# Minibinder variants against dephospho-CoA kinase from Mycoplasmopsis pulmonis

Target sequence: MIAITGKAGVGKTTFLKKMEKKGYKILYSDNFFNQDYEKGNQSYQLIKDNLGQDFVNDQRVDKKRLKNWIKEDLSNLDRLEKLIYPLLKTHLEQNFYDFVEIPVLGSKNVDFYPLFSKIYNIEISESQRLEQLKKRGVDNSDISFFESINKGVIGKKVVNISLENLEKIEKF

Starting binder sequence: SSDLREVEAYVAELARYMRSESRRDTLLAQYSRYRKRAARARSSRERRRAAEDFKRAALELVLQQL

Here is the predicted structure of the unmutated complex.
């Protein structure tokens, strides 16, 4: 399985839709959780059983209740991740996909790296990213601060690639 | 200032939960706007309001991922 991660944009989704049209099987991790929140699914049941009945209704997980609970204490987001992210990992262990779009690849609560033979991190050039940030009013000291607190995900399987170069790969 | 130190700690905590580089870049842009607003503030009340407005907006970025 190949992980696709990096800056969100119309180009990443366009690439993955192109791969679907070529017959590749793709999982979008956010769609997994949105579907798994419906009654009858494992995330629904785990949230009901571990957090309580007021976290669900007769159709699905109550996202407003989850949001209010996380607003009370941000560490509750770690509790949620520890509860439901293993379900995604188990799903990917039991089901084969050619590509997985997985923004949560760098989660400290679940190690997704062993699932993938290669990880494409889609990025624009550093000069283009810095120019876009400067247009949004970000100065160099703010960038340096964020780099000190956000190291990103690093590994031998990671290939940093532009969308243009990723699209040049004819066969996966 | 104590407001800035509080905001920096909060940003460091929230950055751990951003699921994409795009969301982290948005948080960074919000932080930069806060920094400029706080630098132009003429009172402790204005600085505190700037910090609280930022923290509320930043938390919403995390909550939108649910």
């Amino acid at each position: 399985m190949i992980a696709i991660t990096g800056k969100a944009g119309v180009g990443k989704t366009t690439f993955l839709k192109k791969m679907e049209k070529k017959g590749y099987k793709i999982l979008y991790s956010d769609n997994f959780f949105n579907q798994d929140y419906e009654k009858g699914n494992q995330s629904y049941q785990l949230i009901k059983d571990n957090l309580g009945q007021d976290f669900v209704n007769d159709q699905r997980v109550d996202k407003k209740r989850l949001k209010n609970w996380i607003k009370e204490d941000l560490s509750n987001l770690d509790r949620l991740e520890k509860l439901i992210y293993p379900l995604l990992k188990t799903h990917l262990e039991q089901n084969f996909y050619d590509f997985v779009e997985i923004p949560v690849l760098g989660s400290k609560n679940v190690d997704f790296y062993p699932l993938f033979s290669k990880i494409y991190n889609i990025e624009i050039s550093e000069s283009q990213r810095l120019e876009q940030l400067k247009k949004r009013g970000v100065d160099n000291s703010d960038i340096s601060f964020f780099e000190s607190i956000n190291k990103g995900v690093i590994g031998k399987k990671v290939v940093n690639i532009s969308l243009e170069n990723l699209e040049k790969i004819e066969k996966f | 200032s104590s407001d800035l130190r509080e905001v920096e700690a909060y940003v460091a905590e929230l950055a751990r939960y951003m699921r994409s580089e795009s969301r982290r870049d948005t948080l960074l842009a919000q932080y930069s706007r806060y920094r400029k607003r706080a630098a132009r503030a003429r009172s402790s009340r204005e600085r505190r309001r700037a910090a609280e407005d930022f923290k509320r907006a930043a938390l919403e970025l995390v909550l939108q991922q649910l």

All structures and outcomes here came from a structural model, so they are plausible predictions that no measurement has confirmed.

## D to E at position 25, A to Y at position 29

Computed binding went up with these two edits in the binder's second helix. E25 kept the salt bridge that D25 had made with target R129, though it gave up contact with target L133. A29 had reached only target R136, whereas Y29 also covered L133 and V138. The ring plausibly helped by burying more nonpolar surface, but neither edit was tried alone. This variant became the current lead.

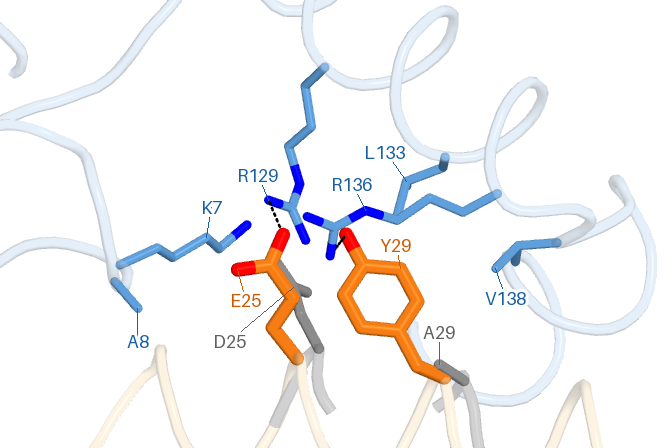
D to E at position 25 and A to Y at position 29 near target R129, L133, R136 and V138, with old side chains gray, new ones orange and target residues blue. The close-ups each come from a single predicted structure, whose polar contacts are dashed; the text counts only contacts that most of the models share.

## L to R at position 28, L to D at position 63

This pair sent computed binding sharply down. Binder L28, in the second helix, had nestled among target L133, V138, D142 and F146, and L63, in the third, had lain against target K67, I70 and K71. The model could not place the variant reliably. Putting charges into two largely nonpolar contacts was a likely cause, and both leucines stayed.

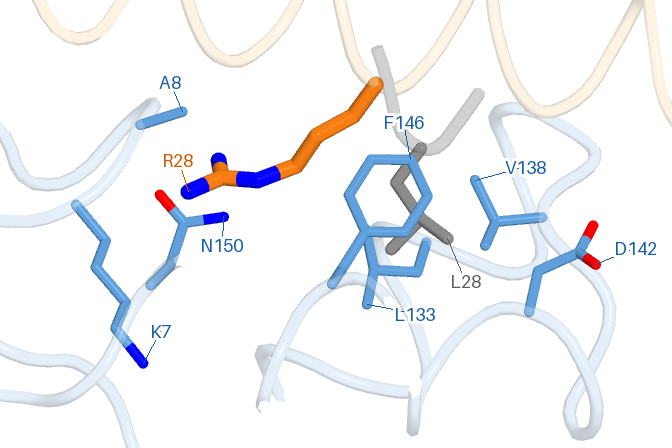
L to R at position 28, with target L133, V138, D142 and F146.

## E to K at position 25, L to P at position 63

Computed binding fell far below that of the current lead, and again no trustworthy pose emerged. Lysine put a positive charge where binder E25 had paired with target R129, while proline could have distorted the third helix. Either might have been enough, and neither was kept.

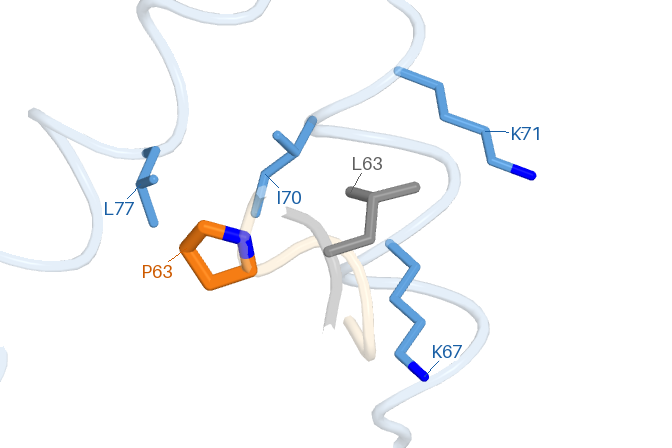
L to P at position 63, laid onto the earlier design's pose, with target K67, I70 and K71.

## E to Q at position 8, R to E at position 56

With these edits, computed binding rose steeply. In the binder's first helix, Q8 touched target F145 just as E8 had. In the third, R56 had made no lasting contact, but E56 formed salt bridges with target K67 and K71. Offering an acid to these lysines seemed the likelier source of the gain, although it was not isolated. The variant became the current lead, carrying the edits at positions 8, 25, 29 and 56.

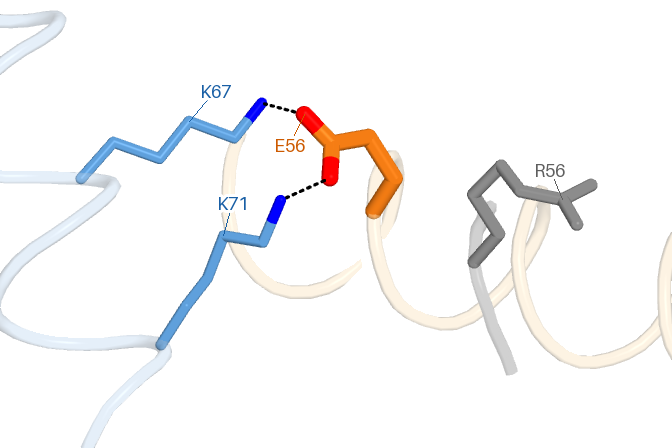
R to E at position 56, with target K67 and K71.

## K to R at position 36, V to L at position 62

Computed binding went down for this variant. Binder R36 hydrogen-bonded to the backbone of target G137 as the lysine had, and L62 met target L77 as the valine had. Elsewhere, binder E25 lost its salt bridge to target R129, a change the edited contacts did not explain. The current lead was retained.

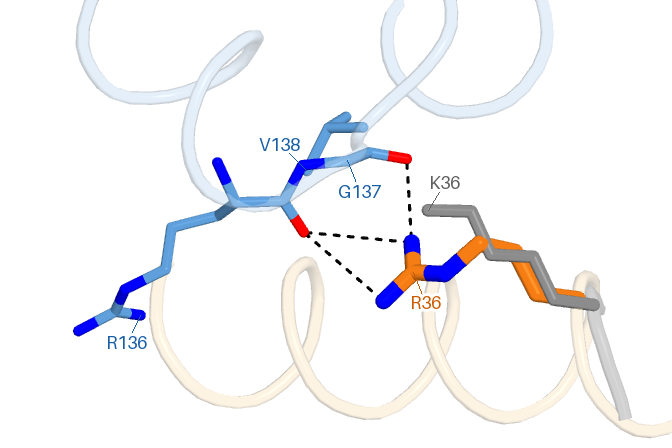
K to R at position 36, with target R136, G137 and V138.

## A to M at position 12, A to Y at position 15

A large drop in computed binding followed these first-helix edits. Both alanines had faced target I149, A12 only faintly. M12 reached target F145 and I149, and Y15 met F146, I149 and N150, hydrogen-bonding to the last. However, binder R19, E21 and R24 lost contacts with target S107, V153 and N150, respectively. The added bulk may have nudged the neighbouring residues out of place, and the alanines stayed.

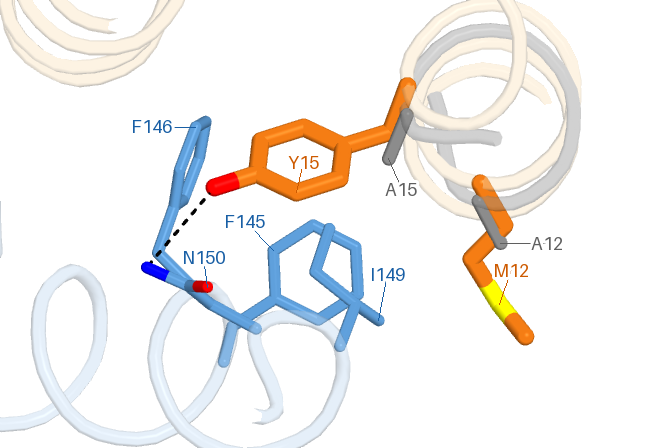
A to M at position 12 and A to Y at position 15, with target F145, F146, I149 and N150.

## E to P at position 21, Q to K at position 65

The variant's computed binding went down substantially. At the start of the binder's second helix, P21 kept the glutamate's contacts with target G6 and K7 but no longer reached V153. Binder Q65 had only grazed target D30 and F33, and K65 grazed D30 without forming a salt bridge. Binder R23 also lost its bridge to D30. Both edits were discarded.

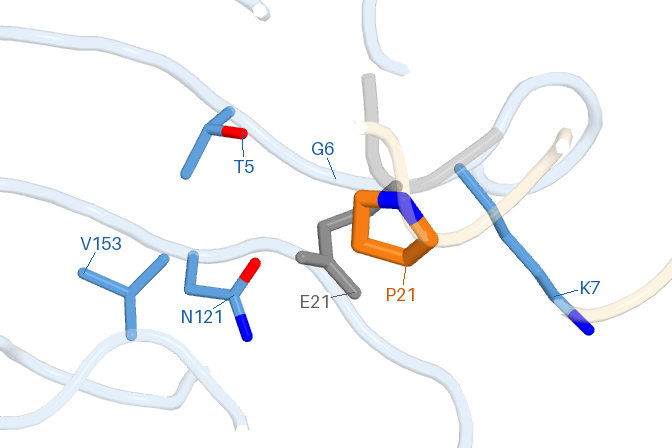
E to P at position 21, with target G6, K7 and V153.

## E to L at position 25, L to M at position 59

Here computed binding dropped a long way. Binder L25 still touched target A8 but lost K7 and could not pair with R129. In the third helix, L59 had sat against target K67, I70 and K71, whereas M59 only brushed I70, K71 and L74. The pose shifted, perhaps because two separate anchors loosened together, and the current lead stood.

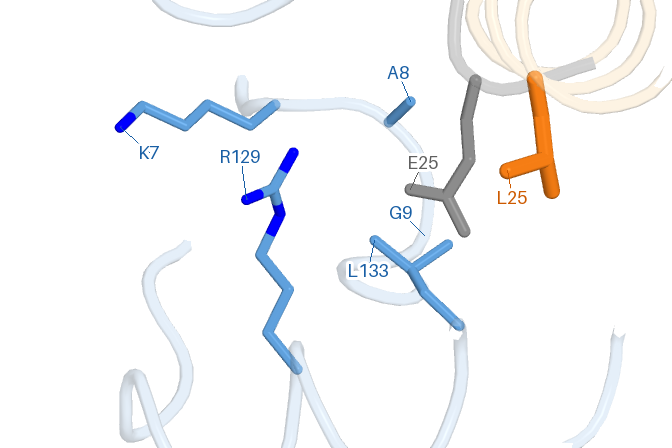
E to L at position 25, with target K7, A8 and R129.

## E to Q at position 25, L to W at position 59

These edits also took computed binding far down. Binder Q25, similar in shape to glutamate but neutral, lost the bridge to target R129 and merely skimmed L133. W59 met target I70, K71 and L74 but left K67. The result fitted a preference for an acid at position 25, though the tryptophan could have shared the blame. Neither edit was carried forward.

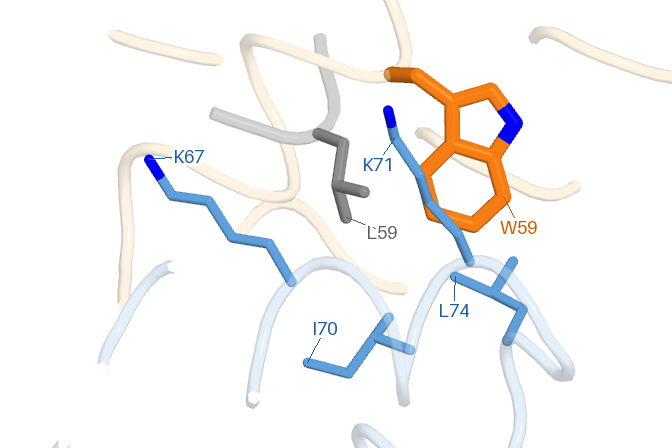
L to W at position 59, with target K67, I70, K71 and L74.

## Y to F at position 17, S to E at position 22

Computed binding declined. In the binder's first helix, F17 preserved the ring's contacts with target L77, D78 and E81 but lacked the hydroxyl that had bonded to D78. S22 had hardly engaged the target, while E22 bridged to target K12 at the price of lying near target E101. Binder E25 also lost its bridge to target R129. The new ion pair apparently did not cover these costs, so the current lead remained.

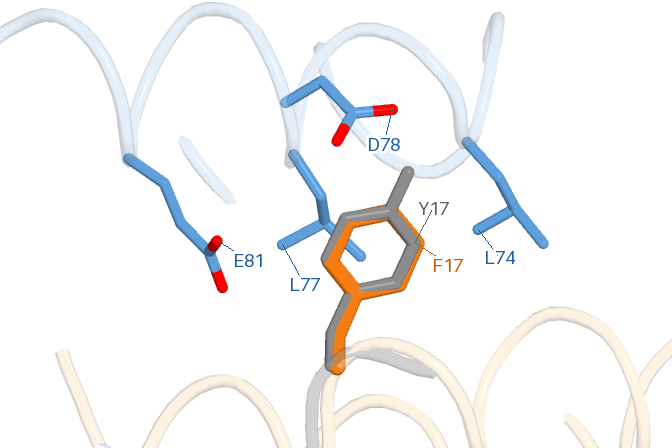
Y to F at position 17, with target L77, D78 and E81.

## Y to L at position 10, E to Q at position 21

This combination pushed computed binding down heavily. Binder Y10, in the first helix, had rested on target L74, and leucine made no stable contact. Q21 gained a hydrogen bond to the backbone of target K7 but lost V153, as proline had. Binder R23 again parted from target D30. New hydrogen bonds from binder R19 to target Y85 and V104 did not rescue the variant, which was set aside.

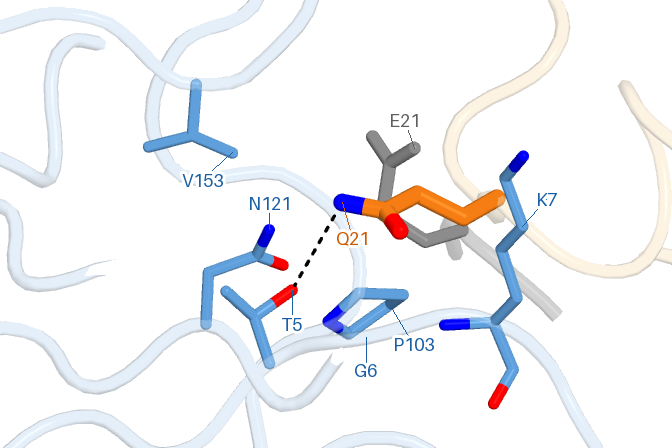
E to Q at position 21, with target G6, K7 and V153.

## L to Y at position 59, E to P at position 60

Computed binding was much lower after these adjacent edits. Binder Y59 hydrogen-bonded to the backbone of target K71 and touched L74, but abandoned K67 and I70. P60 removed the glutamate's salt bridge to target K67 and may have strained the third helix. Binder E56 also lost its close packing with K67. A weaker hold on that lysine probably contributed, and the current lead was unchanged.

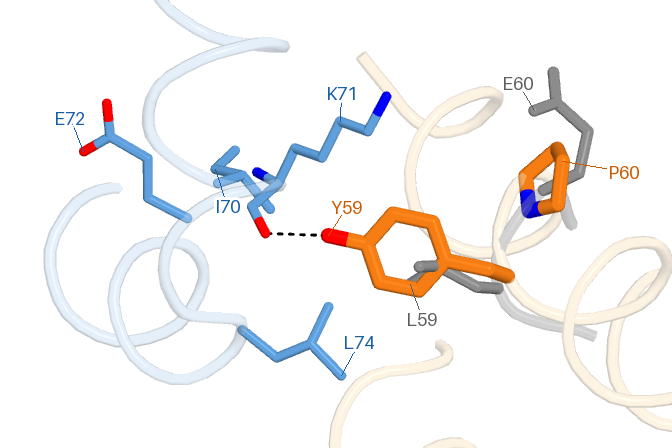
L to Y at position 59 and E to P at position 60, with target I70, K71 and L74 and the old binder laid onto the new pose.

## Y to N at position 29, Q to M at position 64

The pair brought computed binding down by a wide margin. Binder N29 hydrogen-bonded to target R136 but gave up the tyrosine's coverage of L133 and V138. Q64 had lightly touched target D30 and K63, and M64 found no steady partner. Losing the ring's nonpolar contacts seemed the larger change, and both edits were dropped.

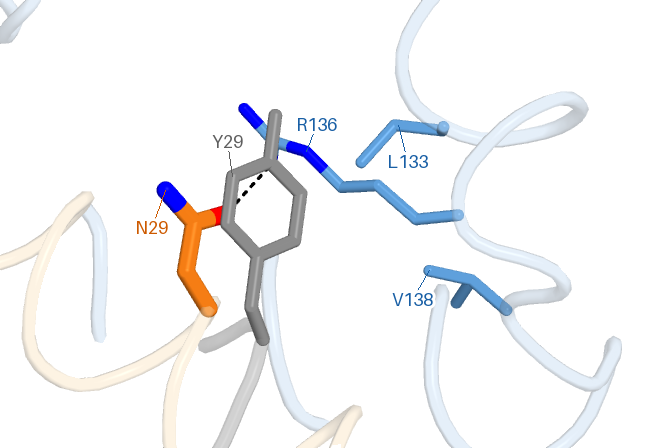
Y to N at position 29, with target L133, R136 and V138.

## S to I at position 32, R to K at position 35

For these second-helix edits, computed binding went down. Binder I32 kept contact with target V138 and added packing with D142 and F146, but lost the serine's hydrogen bond to D142. K35 retained the salt bridge to D142 without the arginine's hydrogen bond to target S141. This polar spot appeared to favor hydrogen bonds over extra bulk. The current lead was kept.

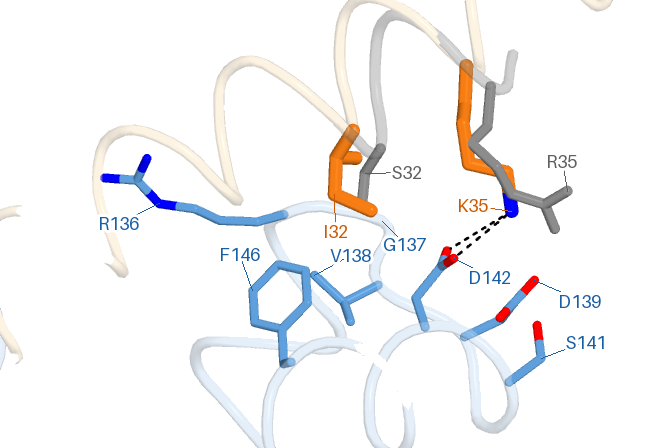
S to I at position 32 and R to K at position 35, with target V138, S141, D142 and F146.

## Y to S at position 10, Y to E at position 29

Replacing both tyrosines drove computed binding steeply down. Binder S10, like leucine before it, failed to hold target L74. E29 formed a salt bridge with target R136 but left L133 and V138 uncovered, and binder E25 lost its bridge to target R129. Charge pairing evidently did not make up for the missing rings, and the tyrosines stayed.

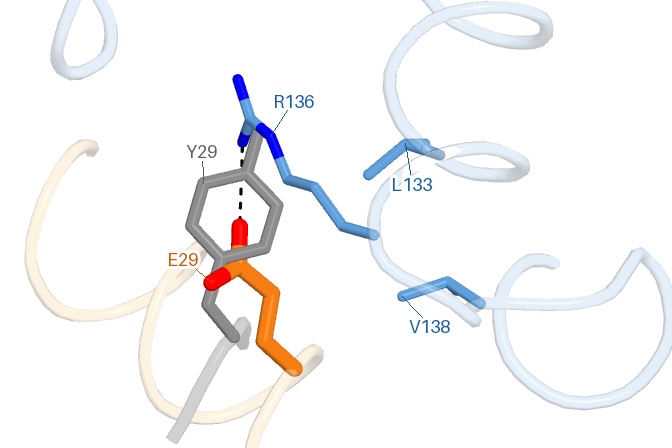
Y to E at position 29, with target L133, R136 and V138.

## Y to R at position 17, R to S at position 35

Computed binding fell markedly. Binder R17 bridged to target D78 and still touched L77, but lost E81 and brought a positive charge near target K108. S35 hydrogen-bonded to target D142 in place of the arginine's salt bridge and its bond to S141. Repulsion at one site and a lost ion pair at the other may both have counted. The variant was not adopted.

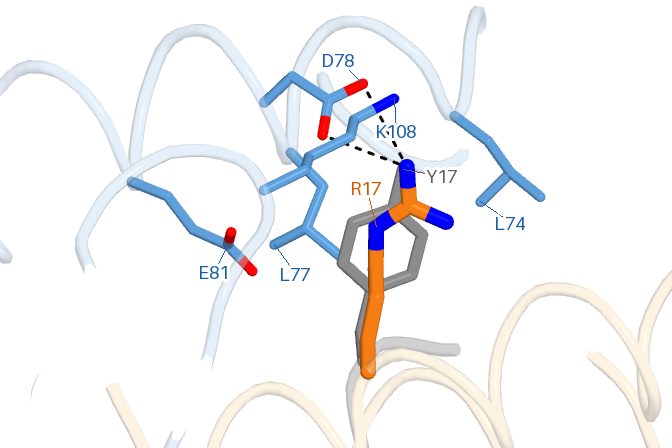
Y to R at position 17, with target L77, D78, E81 and K108.

## Q to M at position 8, E to R at position 60

This variant showed a large fall in computed binding. Binder M8 lay against target F145 much as glutamine had. R60 lost the salt bridge to target K67 and made no steady contact, echoing the earlier arginine at position 56. Charge reversal beside the target's lysines was the more plausible cause, and the current lead held.

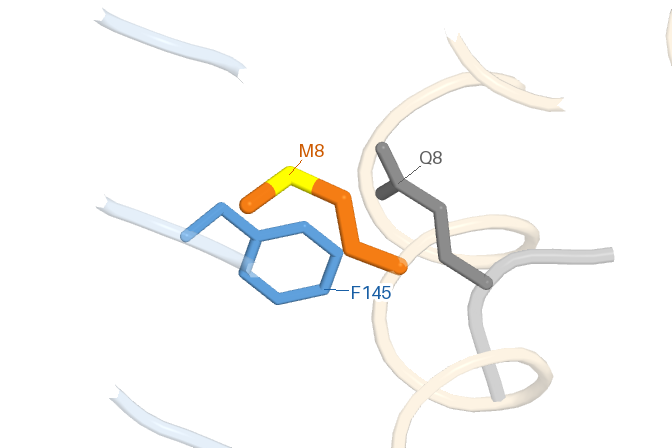
Q to M at position 8, with target F145.

## E to D at position 13, L to M at position 14

Computed binding moved down with these conservative first-helix edits. Both original residues had touched target L74. M14 still did, but the shorter D13 scarcely reached it, and binder E25 lost contact with target A8. Thinner coverage of L74 may account for the decline. Neither edit was kept.

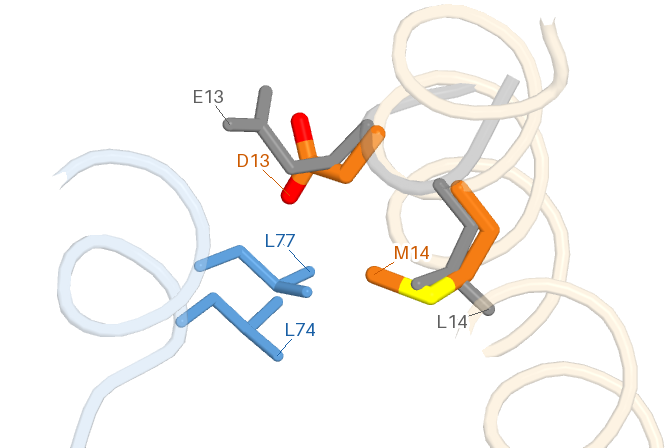
E to D at position 13 and L to M at position 14, with target L74 and L77.

## L to F at position 27, Y to F at position 29

The two phenylalanines sent computed binding far down. Binder F27 still met target F146, and F29 still covered target L133, R136 and V138, so the local contacts did not explain the loss. Binder R19, E21 and R24 lost their contacts with target S107, V153 and N150, as with the bulky edits at positions 12 and 15. The current lead stayed in place.

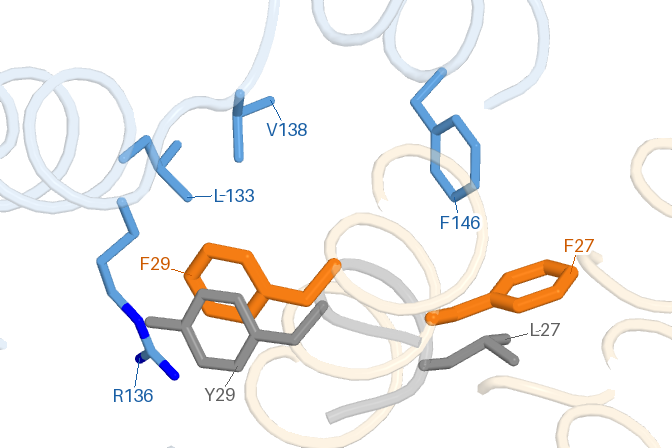
L to F at position 27 and Y to F at position 29, with target L133, R136, V138 and F146.

## The resulting design

The best design overall combined E to Q at position 8, D to E at position 25, A to Y at position 29 and R to E at position 56. Its computed binding was far above that of the start, and its interface was predicted with confidence.

Final binder sequence: SSDLREVQAYVAELARYMRSESRRETLLYQYSRYRKRAARARSSRERRRAAEDFKEAALELVLQQL

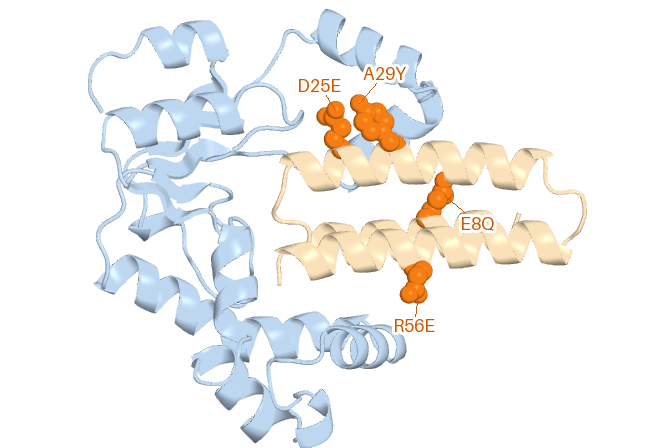
The whole final complex, with the target pale blue, the binder pale orange and side chains that differ from the start as orange spheres.

## What this target wants from a binder

Every variant carried two edits, so preferences at single positions remain inferences. The predictions favored acids facing the target's basic residues: binder E56 and E60 at target K67, with E56 also reaching K71, and binder E25 at target R129. They also favored binder S32 and R35 as polar partners for target D142, with R35 bonding to S141 as well.

Nonpolar contacts carried much of the remaining modelled interface. Binder L28 and Y29 covered target L133 and V138, while V11, L27 and Y31 met target F146. On the target's other helical patch, the predictions favored binder Y10, E13 and L14 around L74, a tyrosine at position 17 to bond with D78, and leucines at positions 59 and 63 alongside K67. Binder E21 reached target V153 where proline and glutamine did not.

The predictions disfavored variants that removed the acids, put charge in place of the interface leucines, placed proline in the third helix or added bulk at positions 12, 15, 27 and 59. A new hydrogen bond or salt bridge generally did not raise computed binding when established contacts were lost along the way.